The target was a DUF4351 domain-containing protein from Nonomuraea, possibly just one domain of it: MGMQTYPYQGEYAESLLAEGEARGEAKGLLKILGVRGIAVPDEVRERIMACEDPAVVDGWLDRAFTVDSVEELFA

The starting binder was a nanobody of 119 residues: QVQLVESGGGLVQAGGSLRLSCAASGSISTLRLYGWYRQAPGKQRELVAAILSERIIYYADSVKGRFTISRDNAKNTVYLQMNSLKPGDTAVYYCNLAQYKDGRAYEYWGQGTQVTVSS

A model of the two together, with the target as the first chain:
Amino acid sequence: MGMQTYPYQGEYAESLLAEGEARGEAKGLLKILGVRGIAVPDEVRERIMACEDPAVVDGWLDRAFTVDSVEELFA
Amino acid sequence: QVQLVESGGGLVQAGGSLRLSCAASGSISTLRLYGWYRQAPGKQRELVAAILSERIIYYADSVKGRFTISRDNAKNTVYLQMNSLKPGDTAVYYCNLAQYKDGRAYEYWGQGTQVTVSS
Repeated sequence: MGMQTYPYQGEYAESLLAEGEARGEAKGLLKILGVRGIAVPDEVRERIMACEDPAVVDGWLDRAFTVDSVEELFA
Repeated sequence: QVQLVESGGGLVQAGGSLRLSCAASGSISTLRLYGWYRQAPGKQRELVAAILSERIIYYADSVKGRFTISRDNAKNTVYLQMNSLKPGDTAVYYCNLAQYKDGRAYEYWGQGTQVTVSS
């Protein structure tokens, strides 16, 4: 396999790390809703997993501990 | 079947500290959420802190910086370290466990432990 020289720039690397943080937080968020027995439609699950901004997902995660429905997550 | 037993409550002066413990026993899933709730007289029960993992932890704004939730998986025990206590922290504190098993979510509560903070 040939070595790929992929230029690793600071902003690009930070963008990839932010996406990874957002994805990790989204998985945690879905686990919390699952253990709490909150129904999560596939459309909502896809929306949560697709968000690349960890600050937005973190806000949803904080709400996930107390909401009674997914609609309240986004209010 | 899960049982939760709280301990560590009591009377303490304002500014003091208490450490609550909650020992869980029975059929405990690896996917579980521990929570500490409190209820003061005449008020609704509120979530104070919760822990899903070392990286996924919740604190109510009223306790941030003063309370710390932690857990010991080997002992199936969750803790609430309460520092800089105020009279407004006076409440019955309840341990909660939510877990997912066999395609269903289950929730369990302890009996509660009284915390009283004197001025």

The site was mostly helical, covering the target's E21 to G37 stretch and its L61, D62, F65 and T66. Numbering runs sequentially along each chain, with no antibody scheme. In the starting model, the binder's CDR1 leucines L31 and L33 shared target V35 with Y100 of CDR3, and L52 of CDR2 lay against target I32. Binder L33, L47, A50 and Y58 gathered around target F65.

Every structure and outcome here was computed, and none was measured. Each design edited the running best, initially the starting nanobody, and was compared with it.

The first design was L31I/I56L/Y100W. Binder L31 had rested on target K31 and V35, I56 had grazed G28, I32, L61 and F65, and Y100 had lain against V35. The combination was predicted to weaken binding greatly, and no reliable pose emerged. All three positions stayed hydrophobic, so shape may have mattered, but no single edit could be blamed.

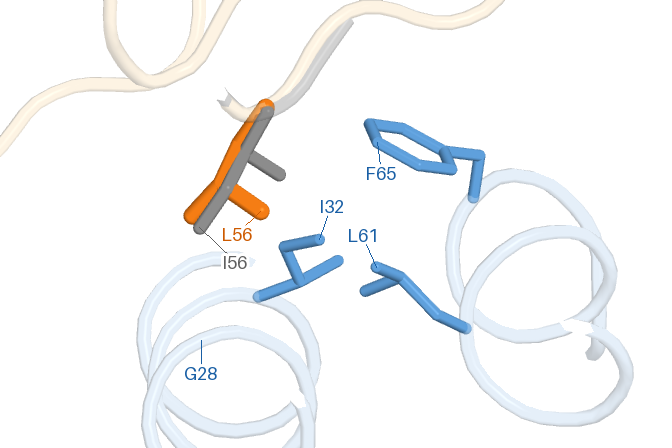
I56L is overlaid on the earlier pose near target G28, I32, L61 and F65, with the old side chain gray, the new one orange and target residues blue. Here and below, any dashes link polar atoms that lie close in one sampled model; the text goes by what most predictions agree on, which may be fewer bonds.

Next came I56F alone, replacing the CDR2 isoleucine that skimmed target G28, I32, L61 and F65. Predicted binding fell sharply, and the nanobody could not be placed with confidence. A rigid ring needs more room than isoleucine, and this interface may not have offered it.

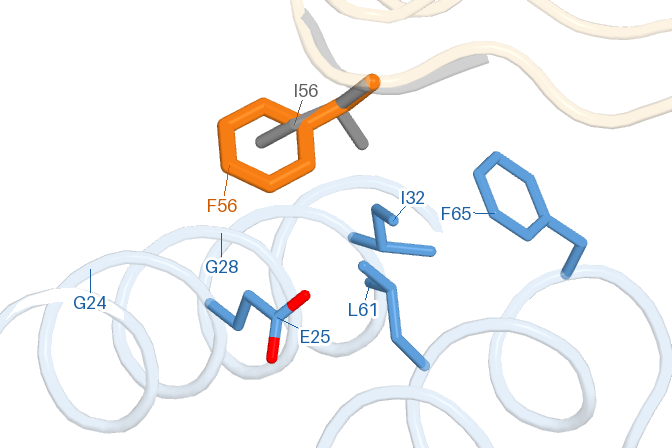
I56F is overlaid on the earlier pose near target G24, E25, G28, I32, L61 and F65.

A98I enlarged a CDR3 alanine that had only brushed target V35. This was predicted to weaken binding severely. With no dependable pose, crowding among the binder side chains around V35 was only one possible explanation.

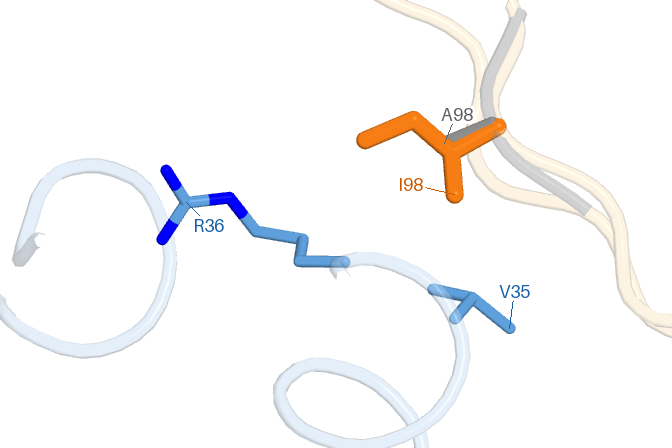
A98I is overlaid on the earlier pose beside target V35 and R36.

L33V/A98P changed that same alanine along with binder L33, which had touched target V35, R36 and F65. The model gave much weaker binding and no settled complex. Valine has less reach than leucine, while proline restricts the backbone and removes its NH, so either could have been responsible.

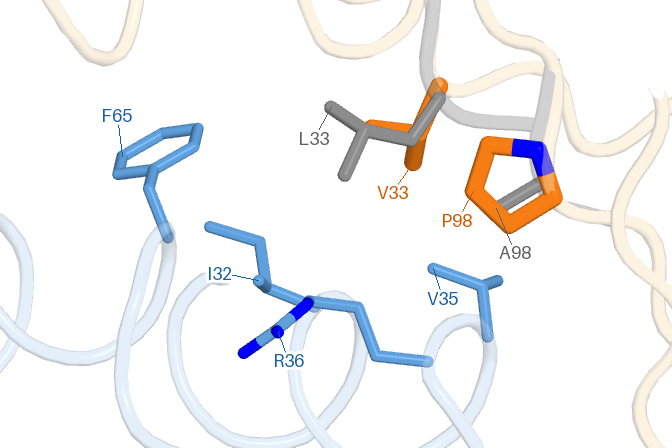
L33V and A98P are overlaid on the earlier pose with target I32, V35, R36 and F65.

L33A cut the leucine spanning target V35, R36 and F65 down to a methyl group. A large loss of binding was predicted, with no trustworthy placement. As a lone edit, it suggested that this position needed enough hydrocarbon to bridge V35 and F65.

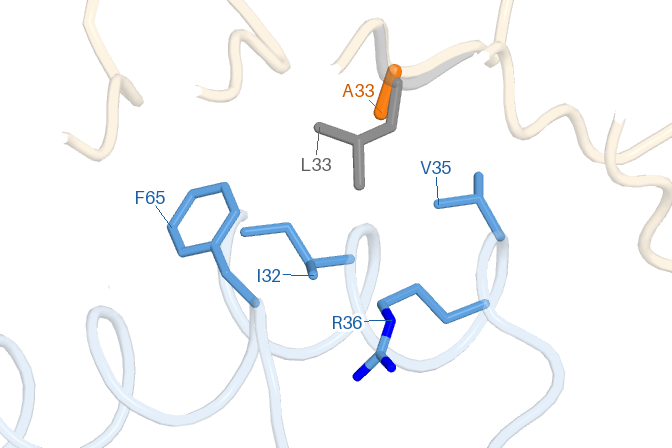
L33A is overlaid on the earlier pose facing target I32, V35, R36 and F65.

In A105M, the residue replaced was a CDR3 alanine in glancing contact with target G34 through G37. Binding was predicted to be far weaker, and the pose was unresolved. A long methionine may not have fitted where the target's helix turned into a loop. The starting nanobody remained the running best.

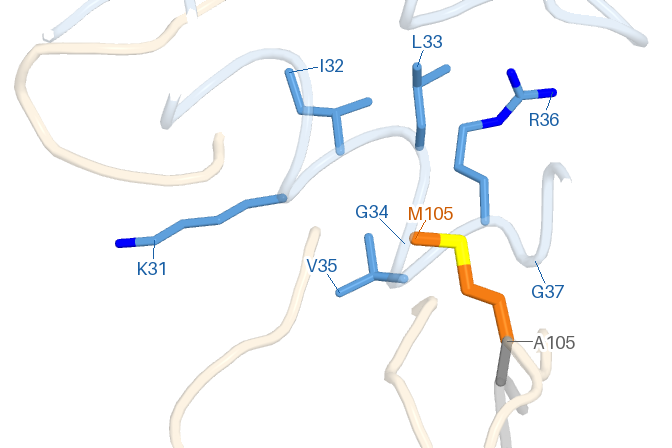
A105M is overlaid on the earlier pose along target K31 through G37.

R32N/A98I/Y100Q combined an edit in CDR1 with two in CDR3. Binder R32 had had no stable contact, A98 had grazed target V35, and Y100 had leaned on it. The set was predicted to strengthen binding and became the running best.

Binder Q100 hydrogen-bonded to the backbone of target G34 and lay against G34 and V35, I98 met V35 and R36, and N32 lightly touched V35. Elsewhere, binder L52 gained target K31 and I56 settled against I32, while L33 lost V35. A glutamine amide suits the backbone groups left exposed near a helix end. Since A98I alone had fared badly, its companions apparently changed what position 98 could hold, perhaps by removing the tyrosine's bulk, though their shares could not be separated.

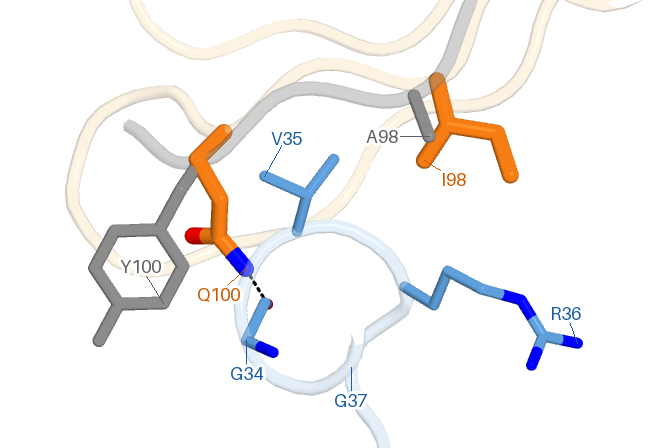
Y100Q and A98I are shown with target G34, V35, R36 and G37.

L33K put a lysine in place of the binder leucine that now touched target R36 and F65. It was predicted to weaken binding drastically, leaving no credible pose. A positive charge between an arginine and a phenylalanine would probably be both repelled and poorly hydrated.

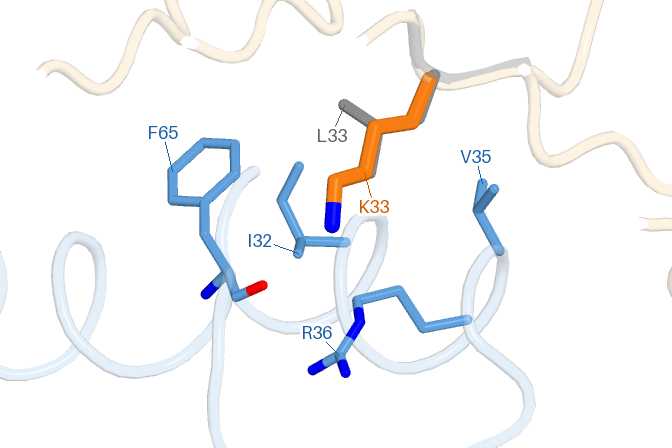
L33K is overlaid on the earlier pose among target I32, V35, R36 and F65.

The design L31Y/L52K/Y58M altered three contacting residues. Binder L31 had sat on target V35, L52 on K31 and I32, and Y58 on D62 and F65. Modelled binding dropped steeply, and no convincing complex formed. A lysine next to target K31 and I32 was a plausible culprit, but the added ring at 31 or the lost ring at 58 could also have mattered.

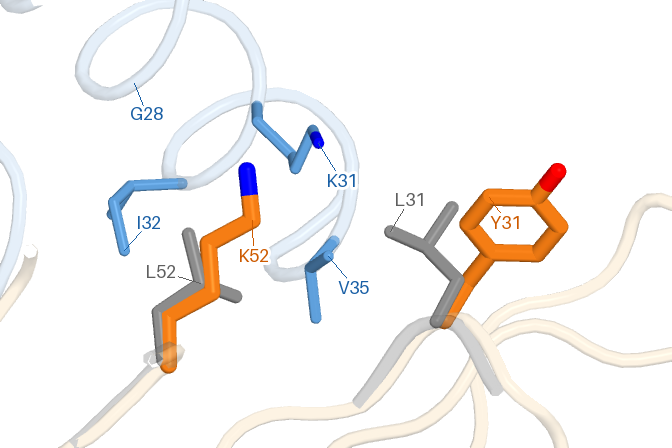
L52K and L31Y are overlaid on the earlier pose near target G28, K31, I32 and V35.

Y58R changed only the CDR2 tyrosine lying against target D62 and F65. The prediction was for weaker binding, and the edit was dropped. The arginine kept contact with F65 and hydrogen-bonded to the backbone of D62, but no salt bridge to its carboxylate appeared. That bond seemingly did not make up for losing an aromatic ring beside F65.

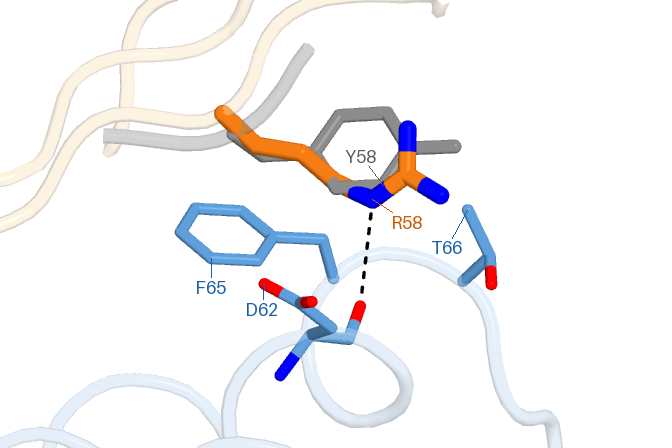
Y58R is shown with target D62, F65 and T66.

L31G/N32S/L33V shortened three consecutive CDR1 side chains. Binder L31 had covered target V35, N32 had brushed it, and L33 had reached R36 and F65. Together the edits were predicted to weaken binding greatly. A pose survived, in which G31 only skimmed target K31 and V35, S32 held no lasting contact, and V33 touched I32 and V35 but neither R36 nor F65. The smaller loop probably covered too little of the hydrophobic patch, and glycine may also have loosened it.

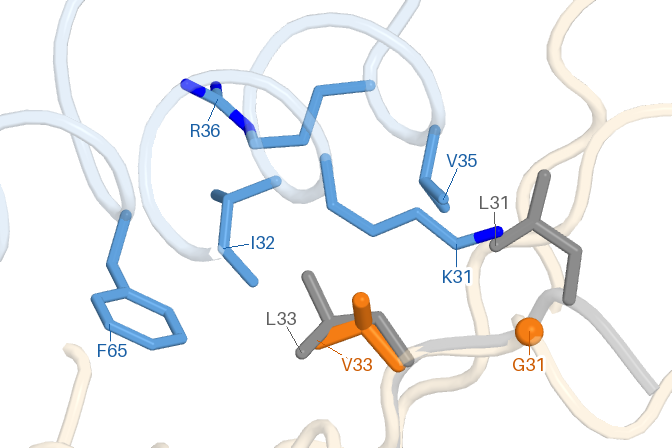
L33V and L31G are shown with target K31, I32, V35, R36 and F65.

A50K/Q100L edited both sides of the interface. Binder A50 had sat against target F65, and Q100 had bonded to the G34 backbone while touching V35. Much weaker binding was predicted, with the nanobody's position left uncertain. Lysine brought bulk and charge where a methyl had fitted, and leucine could not make the side-chain hydrogen bond, so either might have sufficed.

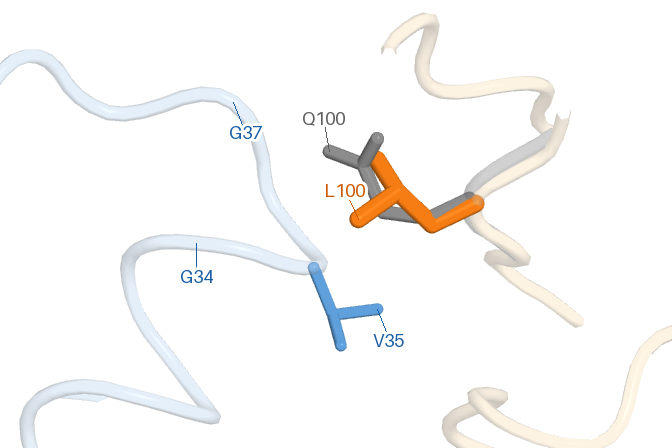
Q100L is overlaid on the earlier pose beside target G34, V35 and G37.

E107D shortened a CDR3 glutamate that had no persistent contact with the target. Predicted binding was essentially unchanged, and the running best stood. The aspartate made no steady contact either, as expected when the same charge is kept away from the interface.

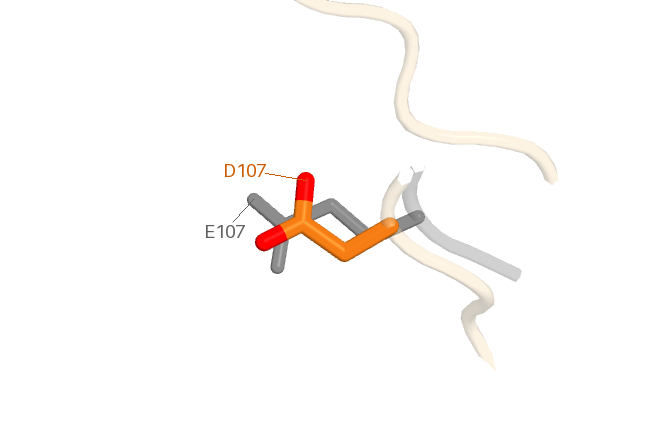
E107D is shown, with no target residue near enough to draw.

I56N/Y58V came next, in CDR2. Binder I56 had nestled against target G28, I32 and L61, and Y58 against D62 and F65. The pair was predicted to weaken binding heavily and yielded no reliable pose. A polar amide is a poor partner for that nonpolar surface, and valine lacks tyrosine's broad face, so both may have contributed.

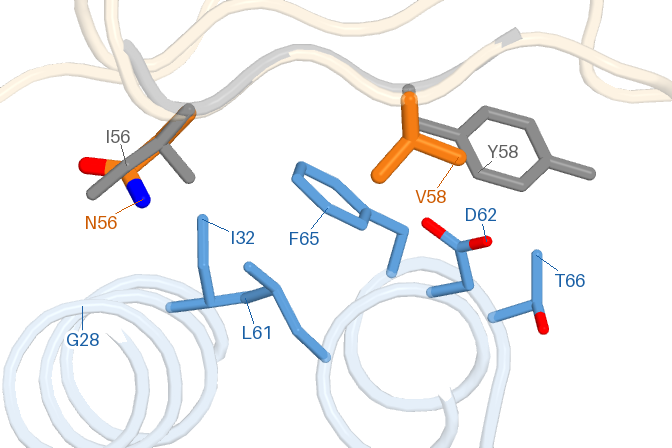
I56N and Y58V are overlaid on the earlier pose with target G28, I32, L61, D62, F65 and T66.

I56F was then made on the background carrying R32N/A98I/Y100Q, where the isoleucine touched target G28, I32 and L61. It was predicted to strengthen binding and was carried forward. The phenylalanine lay against G28 and L61, giving up I32. Glycine leaves a bare patch on a helix that a flat ring can cover well. The same edit had been very damaging in the starting nanobody, so its value depended on the background, perhaps because the earlier edits had shifted or steadied the pose.

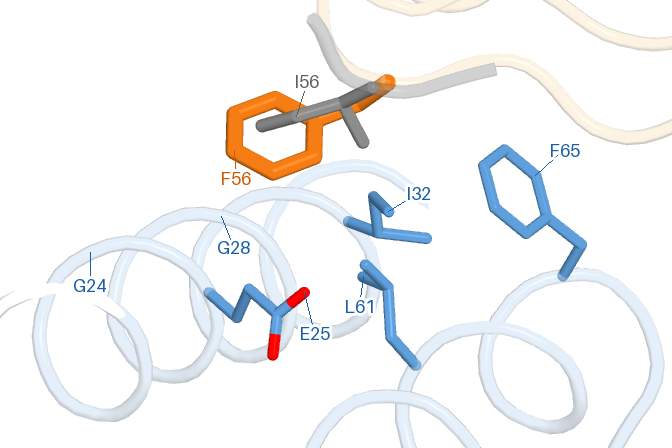
I56F is shown with target G24, E25, G28, I32, L61 and F65.

L33I/K101S paired an edit to the binder leucine on target R36 and F65 with one to a CDR3 lysine that had no regular contact. The model predicted stronger binding, making this the running best. Binder I33 kept R36 and F65 and added I32 and V35, while S101 stayed clear of the target and Y58 lost D62. Isoleucine branches closer to the backbone than leucine but is longer than valine, which may have let it span the patch. Removing the lysine's charge could also have helped at a site bearing K31 and R36, and neither edit was tested alone.

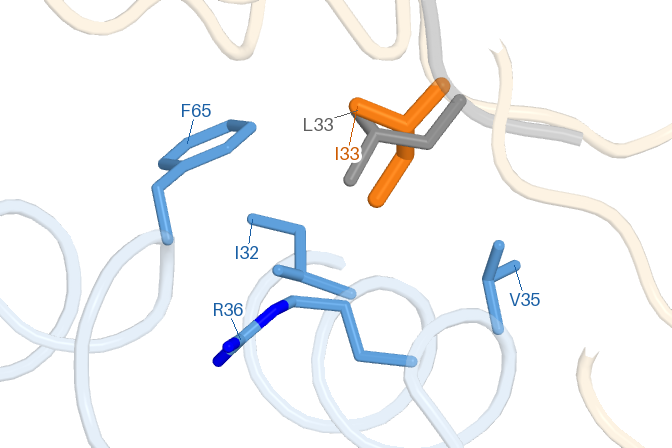
L33I is shown with target I32, V35, R36 and F65.

S29D placed a negative charge on a CDR1 position with no stable target contact. It made little difference to predicted binding and was not kept. The aspartate stayed out of contact, presumably in solvent, although binder A105 picked up target R36.

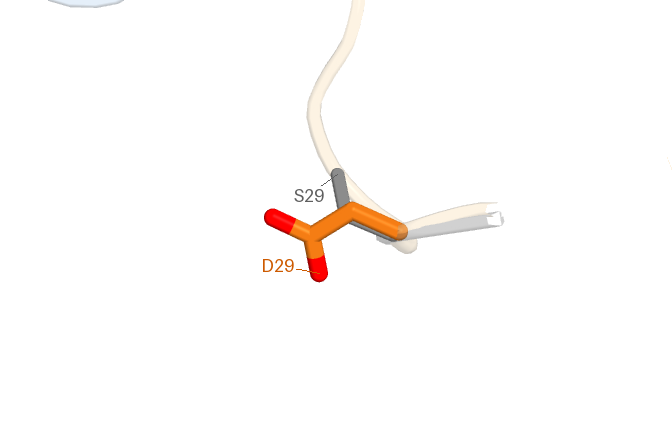
S29D is shown, with no target residue in drawing range.

S53D made the same exchange in CDR2, where the serine likewise had no lasting partner. Binding was predicted to stay about level, so the running best was retained. The aspartate found no partner either. Binder L47 gained target F65, while I33 lost R36 and R55 lost G24, shifts that apparently mattered little overall.

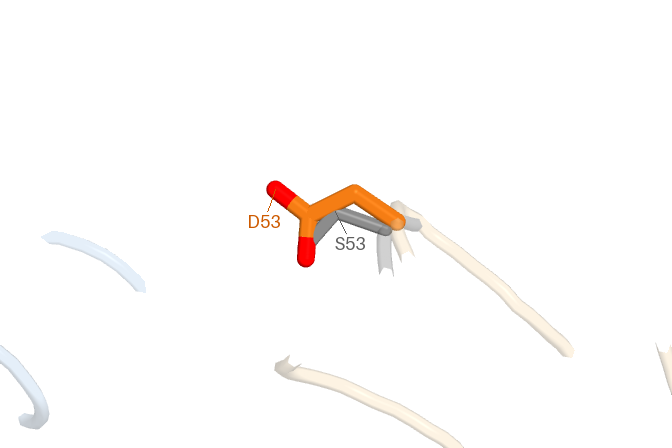
S53D is shown, with no target residue close enough to include.

R55K swapped the CDR2 arginine resting on target G24 for another positive residue. Computed binding hardly moved, and the edit was left out. The lysine had no steady contact, and binder L47 gained target F65. The G24 contact therefore seemed dispensable, though the value of a positive charge near target E21 and E25 went untested.

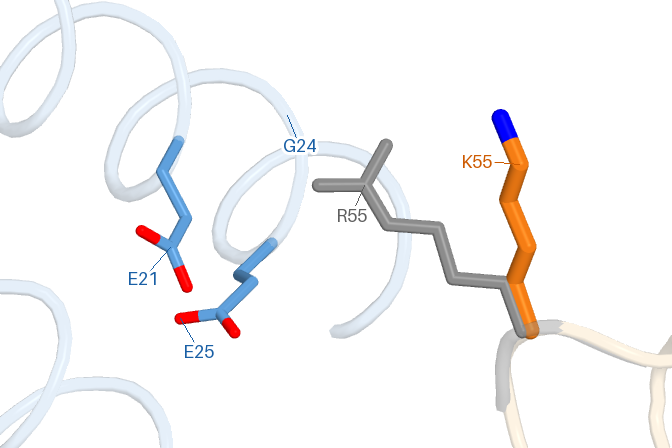
R55K is shown with target E21, G24 and E25.

The overall best design carried R32N/L33I/I56F/A98I/Y100Q/K101S. It had a confidently modelled interface and was predicted to bind far more strongly than the start: QVQLVESGGGLVQAGGSLRLSCAASGSISTLNIYGWYRQAPGKQRELVAAILSERFIYYADSVKGRFTISRDNAKNTVYLQMNSLKPGDTAVYYCNLIQQSDGRAYEYWGQGTQVTVSS

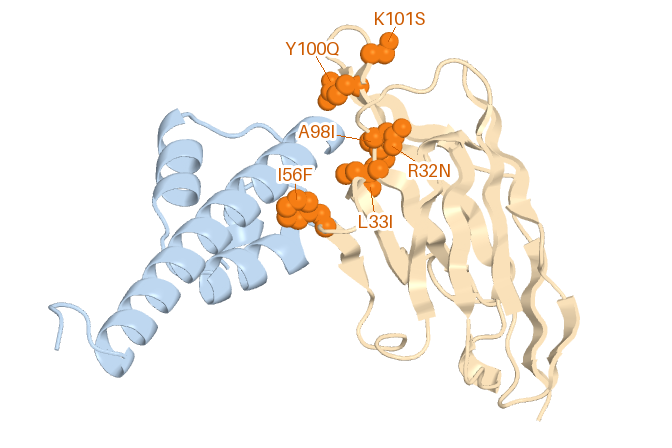
The final complex is shown with the target pale blue, the binder pale orange and the side chains that differ from the start as orange spheres.

Overall, the predictions favored a close hydrophobic fit over target I32, V35, L61 and F65. At the center, binder position 33 suited a full-sized aliphatic residue, with isoleucine reaching I32, V35, R36 and F65. Binder L31 and I98 covered V35, L52 covered I32, and a small A50 sat against F65. Aromatics were favored in CDR2, with F56 over target E25, G28 and L61, and Y58 against F65 and T66. The polar anchor was Q100, bonded to the backbone of target G34, although its contribution was never isolated.

The predictions argued against alanine or lysine at binder position 33, arginine at 58 and, at least in the starting background, methionine at 105. They also disfavored, only in combinations, a trimmed CDR1 and charged or polar residues at 50, 52 and 56. The edits tried at 29, 53, 55 and 107 offered no predicted gain. The bulk of I98 and F56 was favored only alongside other edits, so a substitution that scored poorly on one background could be worth revisiting once the interface had changed.